# Tuning a nanobody against a bacterial acylphosphatase

The starting design is a 116-residue nanobody modelled against a bacterial acylphosphatase. None of these binders has been made or tested; all structures and binding effects are predictions.

Target: MRSVKLKIYGKVQGVYFRVHTQENARQLSLNGYVKNCPDGTVEALAEGDDKNVEAFIEWCRKGPIEASVLRVDIHESTVKNYSGFAILRD

Starting design: QVQLQESGGGLVQAGGSLRLSCAASGNTFSDYVPGWYRQAPGKEREFVAGIDDVGTAYADSVKGRFTISRDNAKNTVYLQMNSLKPEDTAVYYCAANEIGYVTDYWGQGTQVTVSS

Predicted complex (target, then binder):
């Protein structure tokens, strides 16, 4: 059981990143959230099985087809037991 | 809750155009992230186009030919489909992912058939 918070840099807003992230997290049975940040980045929190969290990180490094991901900052976090994976308003 | 109703599907010759509409009722699109998906017989449902308050995104197979847009006053999302190919034949679904919740909503679909 692992929880990570990601800050995703690049051309990552306005490319349907949040919906595709939610889809990927659901396929990996991960809980958490994804949101757009005012500084133009995307923030995601994903918690679940260690292997699936790692797969989620690798997906975020690529992003959806129209995204250009330049950098992903990874921070370990405490498991908070989110219910499902939601898109948040910021 | 939101209810989604697609319209505008039909039969069209290759090279032709169609405009699909997705009308939302029960709530406004501003609380959702809308998109278009499609499913051809015997295939998995695939992403076609999506729109939010920042921008739009398209599947590679439709880029340059399809345009997603929305009219907030009419609570409606559109898909303009130009230069249609037989490979675009599918049931097209409107979807809306609810902001702040884990739920997403789907219309019942509209059939698009492109003849050669």
């Amino acid at each position: 059981m692992r929880s990570v918070k990601l800050k995703i840099y690049g051309k990552v807003q306005g490319v349907y990143f949040r919906v595709h992230t939610q889809e990927n997290a659901r396929q990996l049975s991960l809980n958490g959230y994804v949101k757009n940040c005012p500084d133009g980045t995307v923030e995601a929190l994903a918690e679940g099985d260690d292997k699936n969290v790692e797969a989620f990180i690798e997906w975020c490094r690529k992003g959806p087809i129209e995204a250009s991901v330049l950098r992903v900052d990874i921070h370990e976090s405490t498991v908070k037991n989110y219910s499902g994976f939601a898109i948040l308003r910021d | 809750q939101v209810q989604l109703q697609e319209s505008g599907g039909g039969l069209v010759q290759a090279g032709g155009s169609l405009r699909l509409s997705c009308a939302a009722s029960g709530n406004t699109f501003s609380d959702y992230v809308p998109g278009w998906y499609r499913q051809a017989p015997g295939k998995e449902r695939e992403f076609v186009a999506g729109i939010d308050d920042v921008g739009t995104a398209y599947a590679d197979s439709v880029k340059g030919r399809f345009t997603i847009s929305r009219d907030n006053a009419k609570n409606t999302v559109y898909l303009q489909m130009n230069s249609l190919k037989p490979e675009d034949t599918a049931v097209y679904y409107c979807a809306a992912n609810e902001i702040g919740y884990v739920t997403d909503y789907w219309g019942q679909g509209t059939q698009v058939t492109v003849s050669s």

Numbering runs sequentially along each chain, not by an antibody scheme.

The nanobody uses its three binding loops, the CDRs, along with its framework. CDR1 and CDR2 gather around the target's Gln13 to Val19, with binder Asp52 forming a salt bridge to target Arg18. CDR3 follows the target's tail, Gly84 to Arg89, and reaches the helix carrying Gln22 and Arg26. Framework side chains meet the target's Tyr16, His20, Glu23, Ile65 and Glu66.

Each variant is built from the running best, initially this design, and compared with it.

## 1. Positions 30, 51 and 99

The variant with Ser30 to Pro, Ile51 to Val and Ile99 to Met loses predicted affinity, so the starting design stays.

Pro30 gains a backbone hydrogen bond to target Arg89, Val51 still grazes target Tyr16, and Met99 trades target Leu88 for Ile87. Elsewhere, the binder's Gly35 and Thr56 lose backbone hydrogen bonds to the target's Tyr16 and Gly14. No single edit can be blamed.

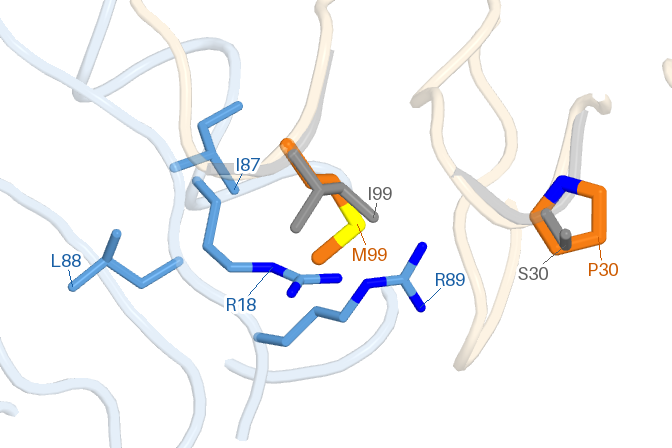
Ile99 to Met and Ser30 to Pro, with old side chains gray, new ones orange, and target Arg18, Ile87, Leu88 and Arg89 blue. Each close-up shows one of several predicted models, with close polar atoms joined by dashes; a bond that most other predictions lack is treated as absent in the text.

## 2. Positions 33, 50 and 57

The predicted outcome for Val33 to Glu, Gly50 to Arg and Ala57 to Asn, against the running best, is a large loss.

The variant has no reliable placement on the target. The original residues lie against the target's Val15, Tyr16 and Val19, a largely nonpolar patch that may have little tolerance for added charge and bulk.

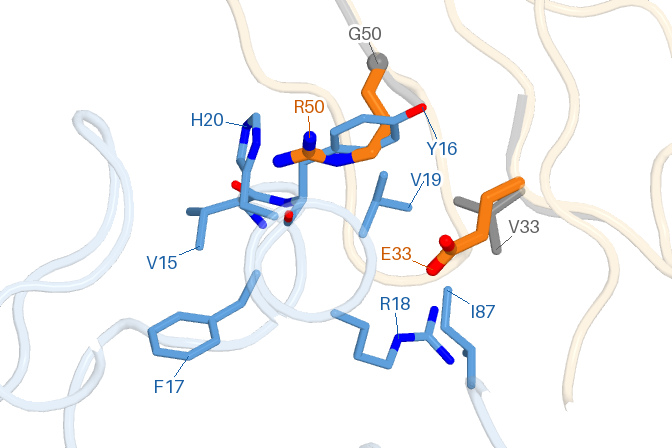
Val33 to Glu and Gly50 to Arg, overlaid on the earlier pose beside target Val15, Tyr16 and Val19.

## 3. Positions 33, 54 and 99

Taken together, Val33 to Ala, Val54 to Glu and Ile99 to Tyr appear to favor binding in the model. This becomes the running best.

In CDR3, Tyr99 rests against target Ile87 and Arg89, where isoleucine met Leu88 and Arg89. An aromatic ring plausibly suits both a hydrocarbon neighbor and an arginine. Ala33 and Glu54 make lighter contact than the valines did, while binder Asp53 gains a salt bridge to target Arg89. The credit cannot be divided among the edits.

The backbone bonds lost in variant 1 disappear here too, so their loss alone probably does not explain that result.

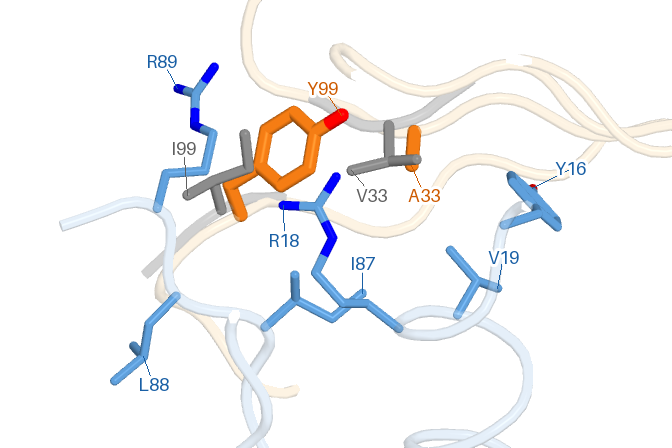
Ile99 to Tyr and Val33 to Ala near target Tyr16, Val19, Ile87 and Arg89.

## 4. Positions 51, 99 and 102

The model estimates that Ile51 to Phe, Tyr99 to Trp and Val102 to Leu greatly diminish binding. The edits are dropped.

No dependable complex emerges. Tyr99 and Val102 had fitted along the target's tail, the valine against its Gly84 and Phe85. Every replacement is larger, so crowding is a possible cause, either there or within the nanobody around position 51.

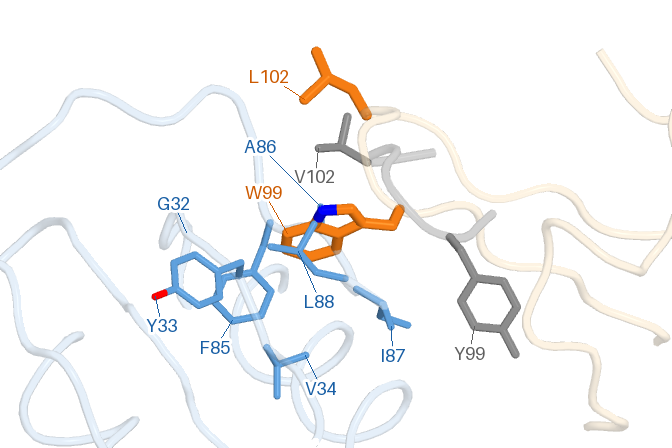
Val102 to Leu and Tyr99 to Trp, overlaid on the earlier pose near target Phe85 through Leu88.

## 5. Position 104

The predicted interaction between the target and the Asp104 to Thr variant benefits, and the edit is carried forward.

At the end of CDR3, a salt bridge to target Arg26 becomes a hydrogen bond. Charged groups are costly to pull out of water, so a neutral hydroxyl may serve this arginine more cheaply. The contacts alone do not establish why it is preferred.

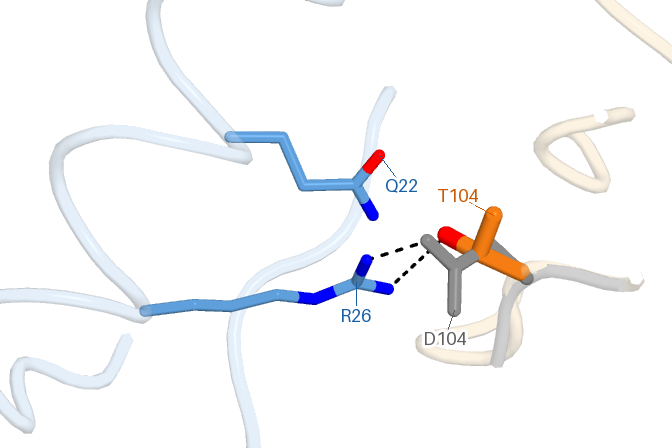
Asp104 to Thr beside target Gln22 and Arg26.

## 6. Position 55

With Gly55 to Tyr, the modelled interaction is severely undermined, so glycine stays.

This CDR2 glycine only brushes target Gly14. Tyrosine presses closer, while binder Asp31 loses its salt bridge to target Arg89 and binder Ala57 shifts from target Glu66 to Tyr16. Glycine permits backbone shapes that other residues resist, and the loop may depend on that freedom.

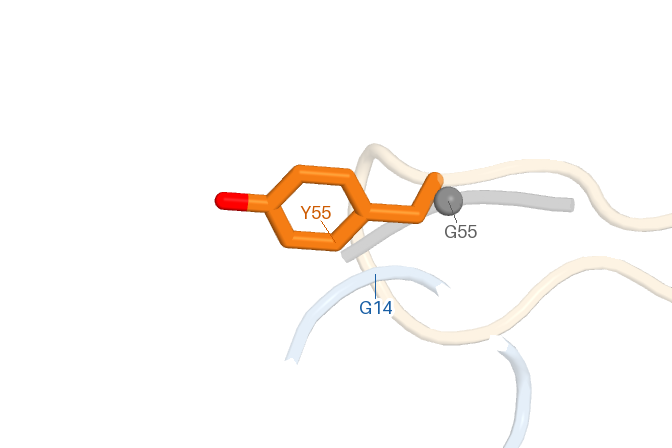
Gly55 to Tyr beside target Gly14.

## 7. Positions 54, 99 and 104

The variant with Glu54 to Val, Tyr99 to Leu and Thr104 to Asp loses much of its predicted affinity and is discarded.

It cannot be placed with confidence. The edits undo the helpful threonine at target Arg26 and remove the ring beside target Ile87 and Arg89. Yet Val54 and Asp104 were both tolerated at the start, so the size of the drop is hard to explain.

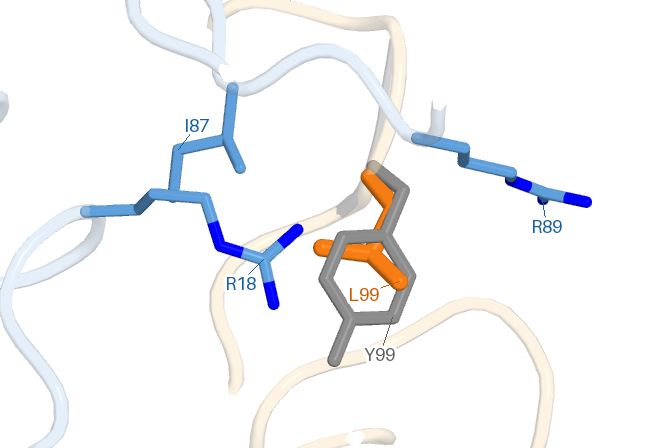
Tyr99 to Leu near target Arg18, Ile87 and Arg89.

## 8. Positions 30, 56 and 99

For Ser30 to Ala, Thr56 to Ser and Tyr99 to His, the computed outcome is a large loss relative to the running best.

The binding geometry becomes uncertain. Ser30 and Thr56 had only glancing contacts, so suspicion falls on the smaller, more polar histidine facing target Ile87 and Arg89, although this variant does not isolate it.

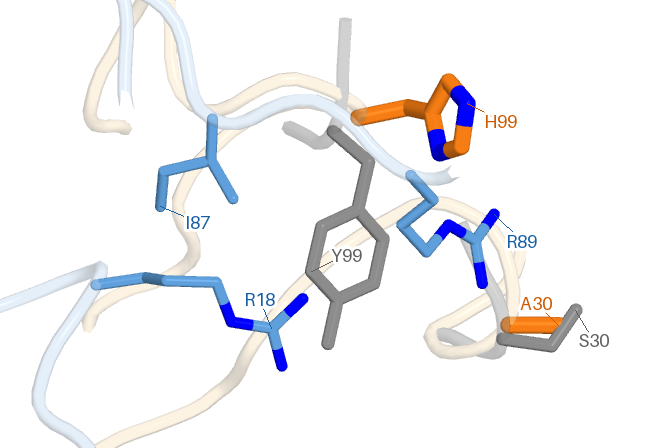
Tyr99 to His and Ser30 to Ala, overlaid on the earlier pose near target Arg18, Ile87 and Arg89.

## 9. Position 31

Taken on its own, Asp31 to Tyr appears roughly neutral for predicted binding and is not kept.

CDR1 gives up its salt bridge to target Arg89, and the tyrosine finds no lasting partner. Binder Ala57 gains contact with target Tyr16. The bridge seems dispensable, perhaps because it involves the target's last residue, which is likely exposed and mobile.

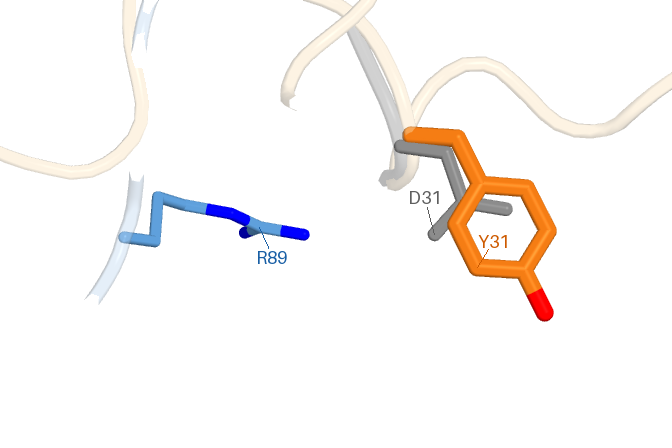
Asp31 to Tyr beside target Arg89.

## 10. Position 97

The model estimates that Asn97 to Val leaves binding about the same, so asparagine stays.

A CDR3 hydrogen bond to target Gln22 gives way to light contacts with the target's Val19, Gln22 and Ile87, and binder Ala57 again meets target Tyr16. On this mixed surface, a little nonpolar contact may offset the missing bond.

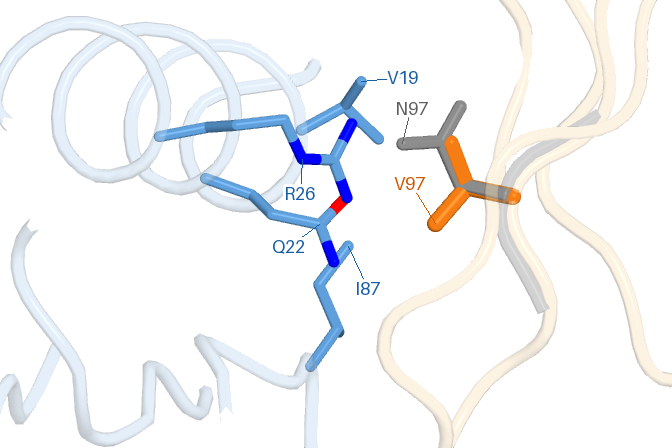
Asn97 to Val among target Val19, Gln22, Arg26 and Ile87.

## 11. Positions 50, 58 and 103

With Gly50 to Leu, Tyr58 to Trp and Thr103 to Asp, the predicted interaction suffers badly. The running best stands.

No trustworthy pose remains. Previously, Gly50 skimmed target Tyr16, Tyr58 made a backbone hydrogen bond to target Glu66, and Thr103 lay near target Arg26. As in variant 2, position 50 may lack room for a large side chain, though other edits accompany it both times.

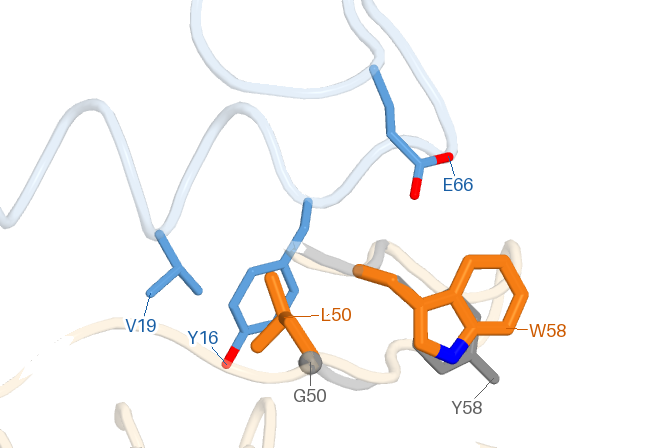
Tyr58 to Trp and Gly50 to Leu, overlaid on the earlier pose near target Tyr16, Val19 and Glu66.

## 12. Positions 52, 54 and 58

Due to Asp52 to Arg, Glu54 to Val and Tyr58 to Arg, the computed interaction is heavily undermined. None is retained.

Asp52 had leaned on target Tyr16 and paired with target Arg18, with Glu54 nearby. Removing both acids and adding arginines makes CDR2 much more positive. Repulsion from that target arginine could explain why no convincing complex forms.

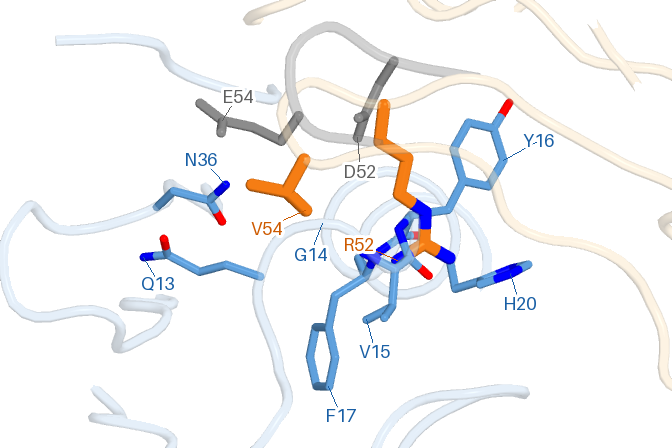
Asp52 to Arg and Glu54 to Val, overlaid on the earlier pose near target Gln13, Gly14, Tyr16 and Asn36.

## 13. Position 101

The Tyr101 to Ile variant is predicted to lose affinity, so tyrosine stays.

This CDR3 ring lightly touches the target's Gln22, Phe85, Ala86 and Ile87, whereas isoleucine reaches only Gln22 and Ala86. Faint contacts may add up across a broad ring, or the tyrosine may help hold the loop in shape.

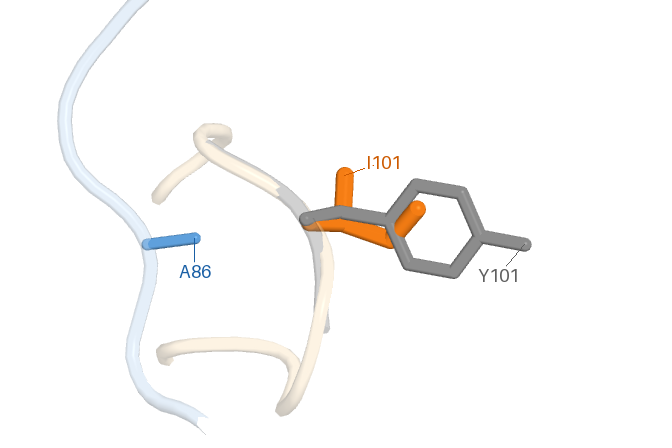
Tyr101 to Ile beside target Ala86.

## 14. Positions 33, 34 and 99

The expected outcome for Ala33 to Leu, Pro34 to Trp and Tyr99 to Ser is a large loss against the running best.

The pose is unresolved. Ala33 sat near target Tyr16 and Val19, and Pro34 made a backbone hydrogen bond to that tyrosine. Bulkier residues could disrupt this fit, while serine is probably too short to span target Ile87 and Arg89.

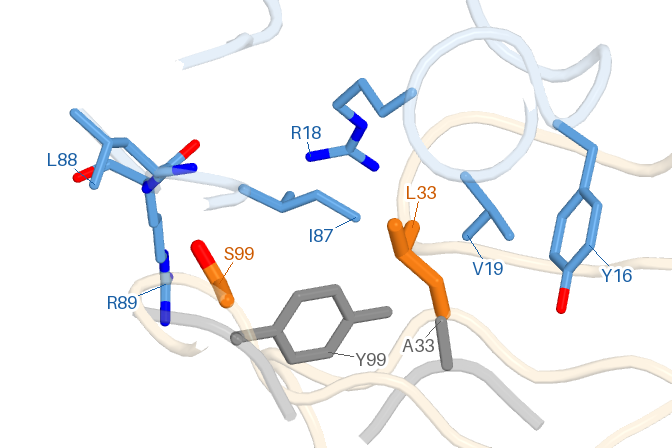
Ala33 to Leu and Tyr99 to Ser near target Tyr16, Val19, Ile87 and Arg89.

## 15. Position 59

By itself, Ala59 to Pro appears to make little difference to modelled binding and is left behind.

At the end of CDR2, proline sits more snugly against target Ile65 than alanine does, and binder Phe47 joins it there. Binder Ala57, however, loses contact with target Glu66. These changes may simply cancel.

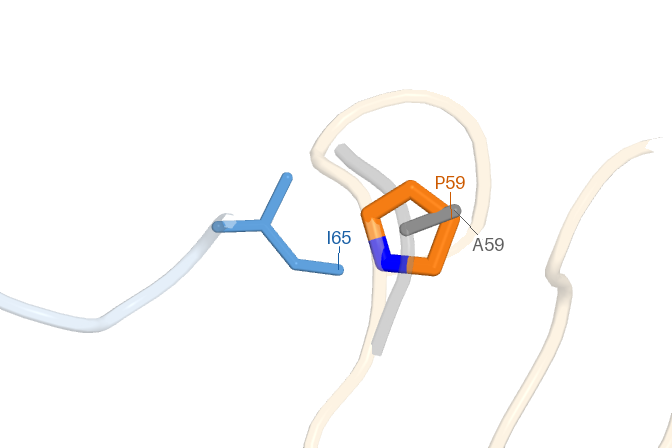
Ala59 to Pro beside target Ile65.

## 16. Positions 28, 31 and 54

The model estimates that Thr28 to Ser, Asp31 to Asn and Glu54 to Phe boost binding. This is the new running best.

Where glutamate made only marginal contact, Phe54 settles against the target's Gln13, Arg18 and Asn36, whose flat amide and guanidinium groups can stack with a ring. Binder Ala57 also gains contact with target Val15 and Tyr16.

Position 28 has no persistent contact before or after, and binder positions 31 and 53 lose their salt bridges to target Arg89. Phe54 offers a plausible explanation for the gain, but it is not tested alone.

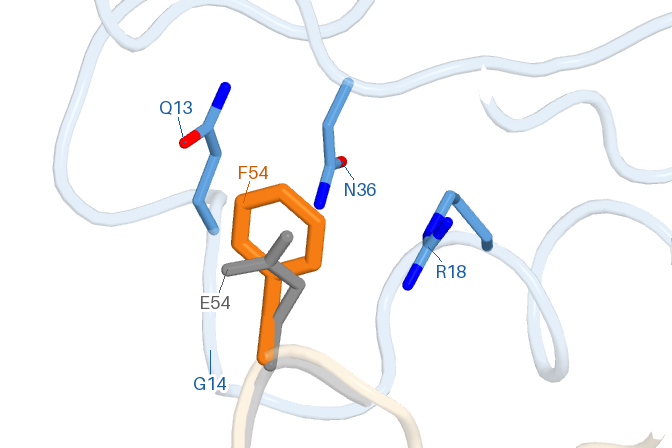
Glu54 to Phe among target Gln13, Gly14, Arg18 and Asn36.

## 17. Positions 52, 54 and 55

With Asp52 to Glu, Phe54 to Ile and Gly55 to Lys, the predicted interaction suffers greatly. The edits are dropped.

Glu52 keeps the salt bridge to target Arg18 and adds hydrogen bonds to the target backbone at Gly14, Tyr16, Phe17 and Arg18. But Ile54 loses the ring's contacts, and Lys55 presses on target Gly14, as tyrosine did in variant 6. Giving up the ring and the glycine may outweigh the added bonds.

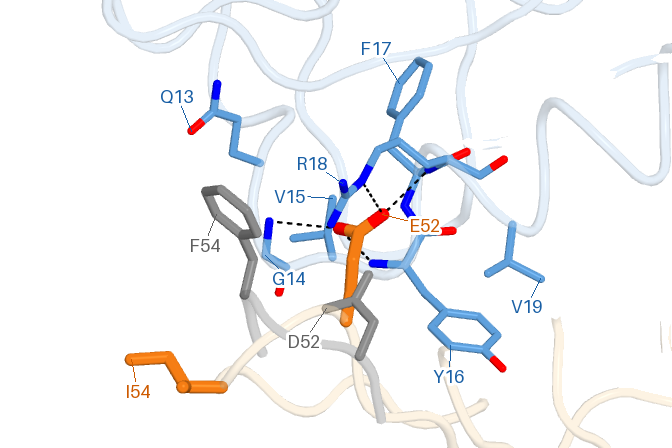
Asp52 to Glu and Phe54 to Ile along target Gln13 through Val19.

## 18. Positions 55, 57 and 97

Due to Gly55 to Ala, Ala57 to Phe and Asn97 to Gly, the modelled interaction is sharply undermined. The running best is unchanged.

No clear binding mode emerges. Phenylalanine may not fit where Ala57 nestled against target Val15 and Tyr16, and Gly97 lacks the side chain that met target Val19 and Gln22. Replacing Gly55 may again strain CDR2.

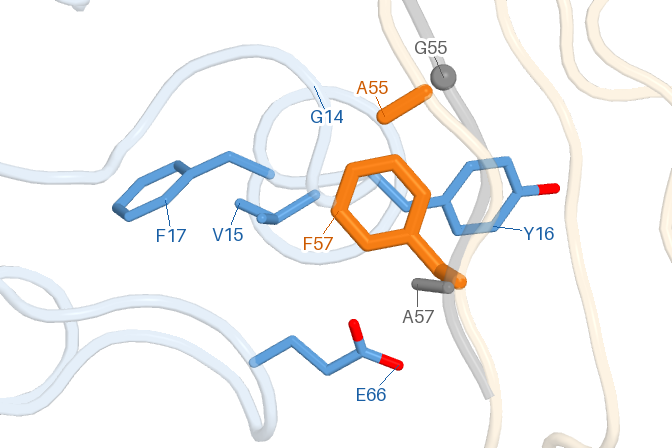
Ala57 to Phe and Gly55 to Ala, overlaid on the earlier pose near target Gly14, Val15, Tyr16 and Glu66.

## 19. Positions 55, 58 and 99

The variant with Gly55 to Asp, Tyr58 to Ala and Tyr99 to Asp loses a great deal of predicted affinity and is set aside.

Its placement is too uncertain to interpret. It replaces the glycine beside target Gly14, shrinks the residue bonded to target Glu66, and removes the ring over target Ile87. Any attraction between Asp99 and target Arg89 is apparently insufficient to compensate.

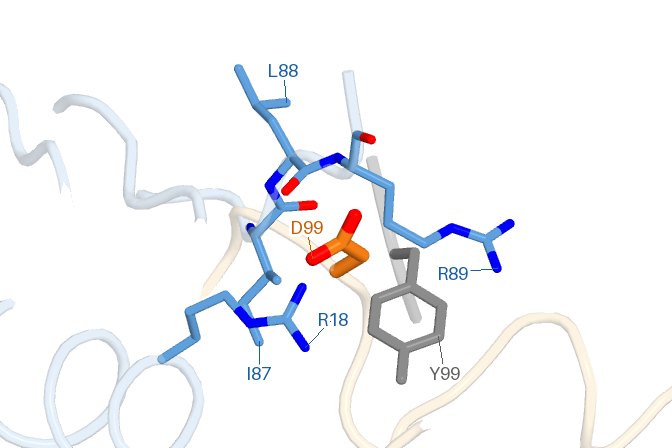
Tyr99 to Asp, overlaid on the earlier pose near target Arg18, Ile87, Leu88 and Arg89.

## The final design and what the target wants

The overall best is variant 16, which has a confidently modelled interface and is predicted to bind far better than the start. It carries Thr28 to Ser, Asp31 to Asn, Val33 to Ala, Val54 to Phe, Ile99 to Tyr and Asp104 to Thr.

Final design: QVQLQESGGGLVQAGGSLRLSCAASGNSFSNYAPGWYRQAPGKEREFVAGIDDFGTAYADSVKGRFTISRDNAKNTVYLQMNSLKPEDTAVYYCAANEYGYVTTYWGQGTQVTVSS

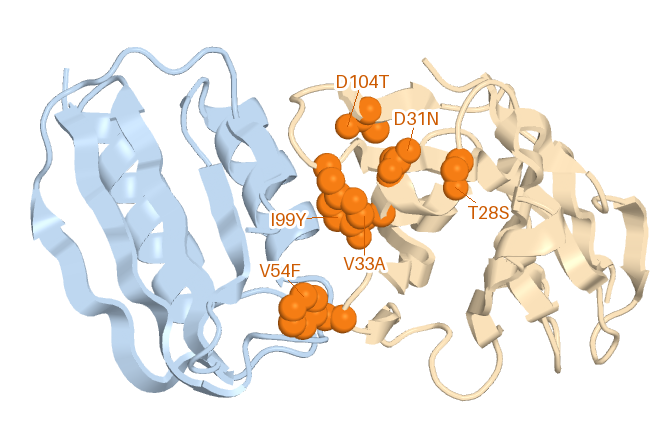
The final complex, with the target pale blue, the binder pale orange and side chains that differ from the start as orange spheres.

The predictions favor Phe54 against the target's Gln13, Arg18 and Asn36, and Tyr99 against its Ile87 and Arg89, although both rings arrived with other edits. Single edits support flexible Gly55, broad Tyr101 and a neutral hydrogen-bonding Thr104 facing target Arg26.

The favored design also keeps acidic Asp52 and Asp53 beside target Arg18, and small residues at binder positions 33, 50 and 57 around target Tyr16. Backbone hydrogen bonds link binder Pro34, Tyr58, Gly100 and Val102 to target Tyr16, Glu66, Ile87 and Arg26, respectively. In the framework, Tyr37 meets target Glu23, and Phe47 covers target Tyr16 and His20. Binder positions 31, 59 and 97 tolerate the single edits tried.

The predictions argue against replacing Gly55 and, less directly, against adding bulk around target Tyr16, placing positive charge near target Arg18, or exchanging Tyr99, even for another ring.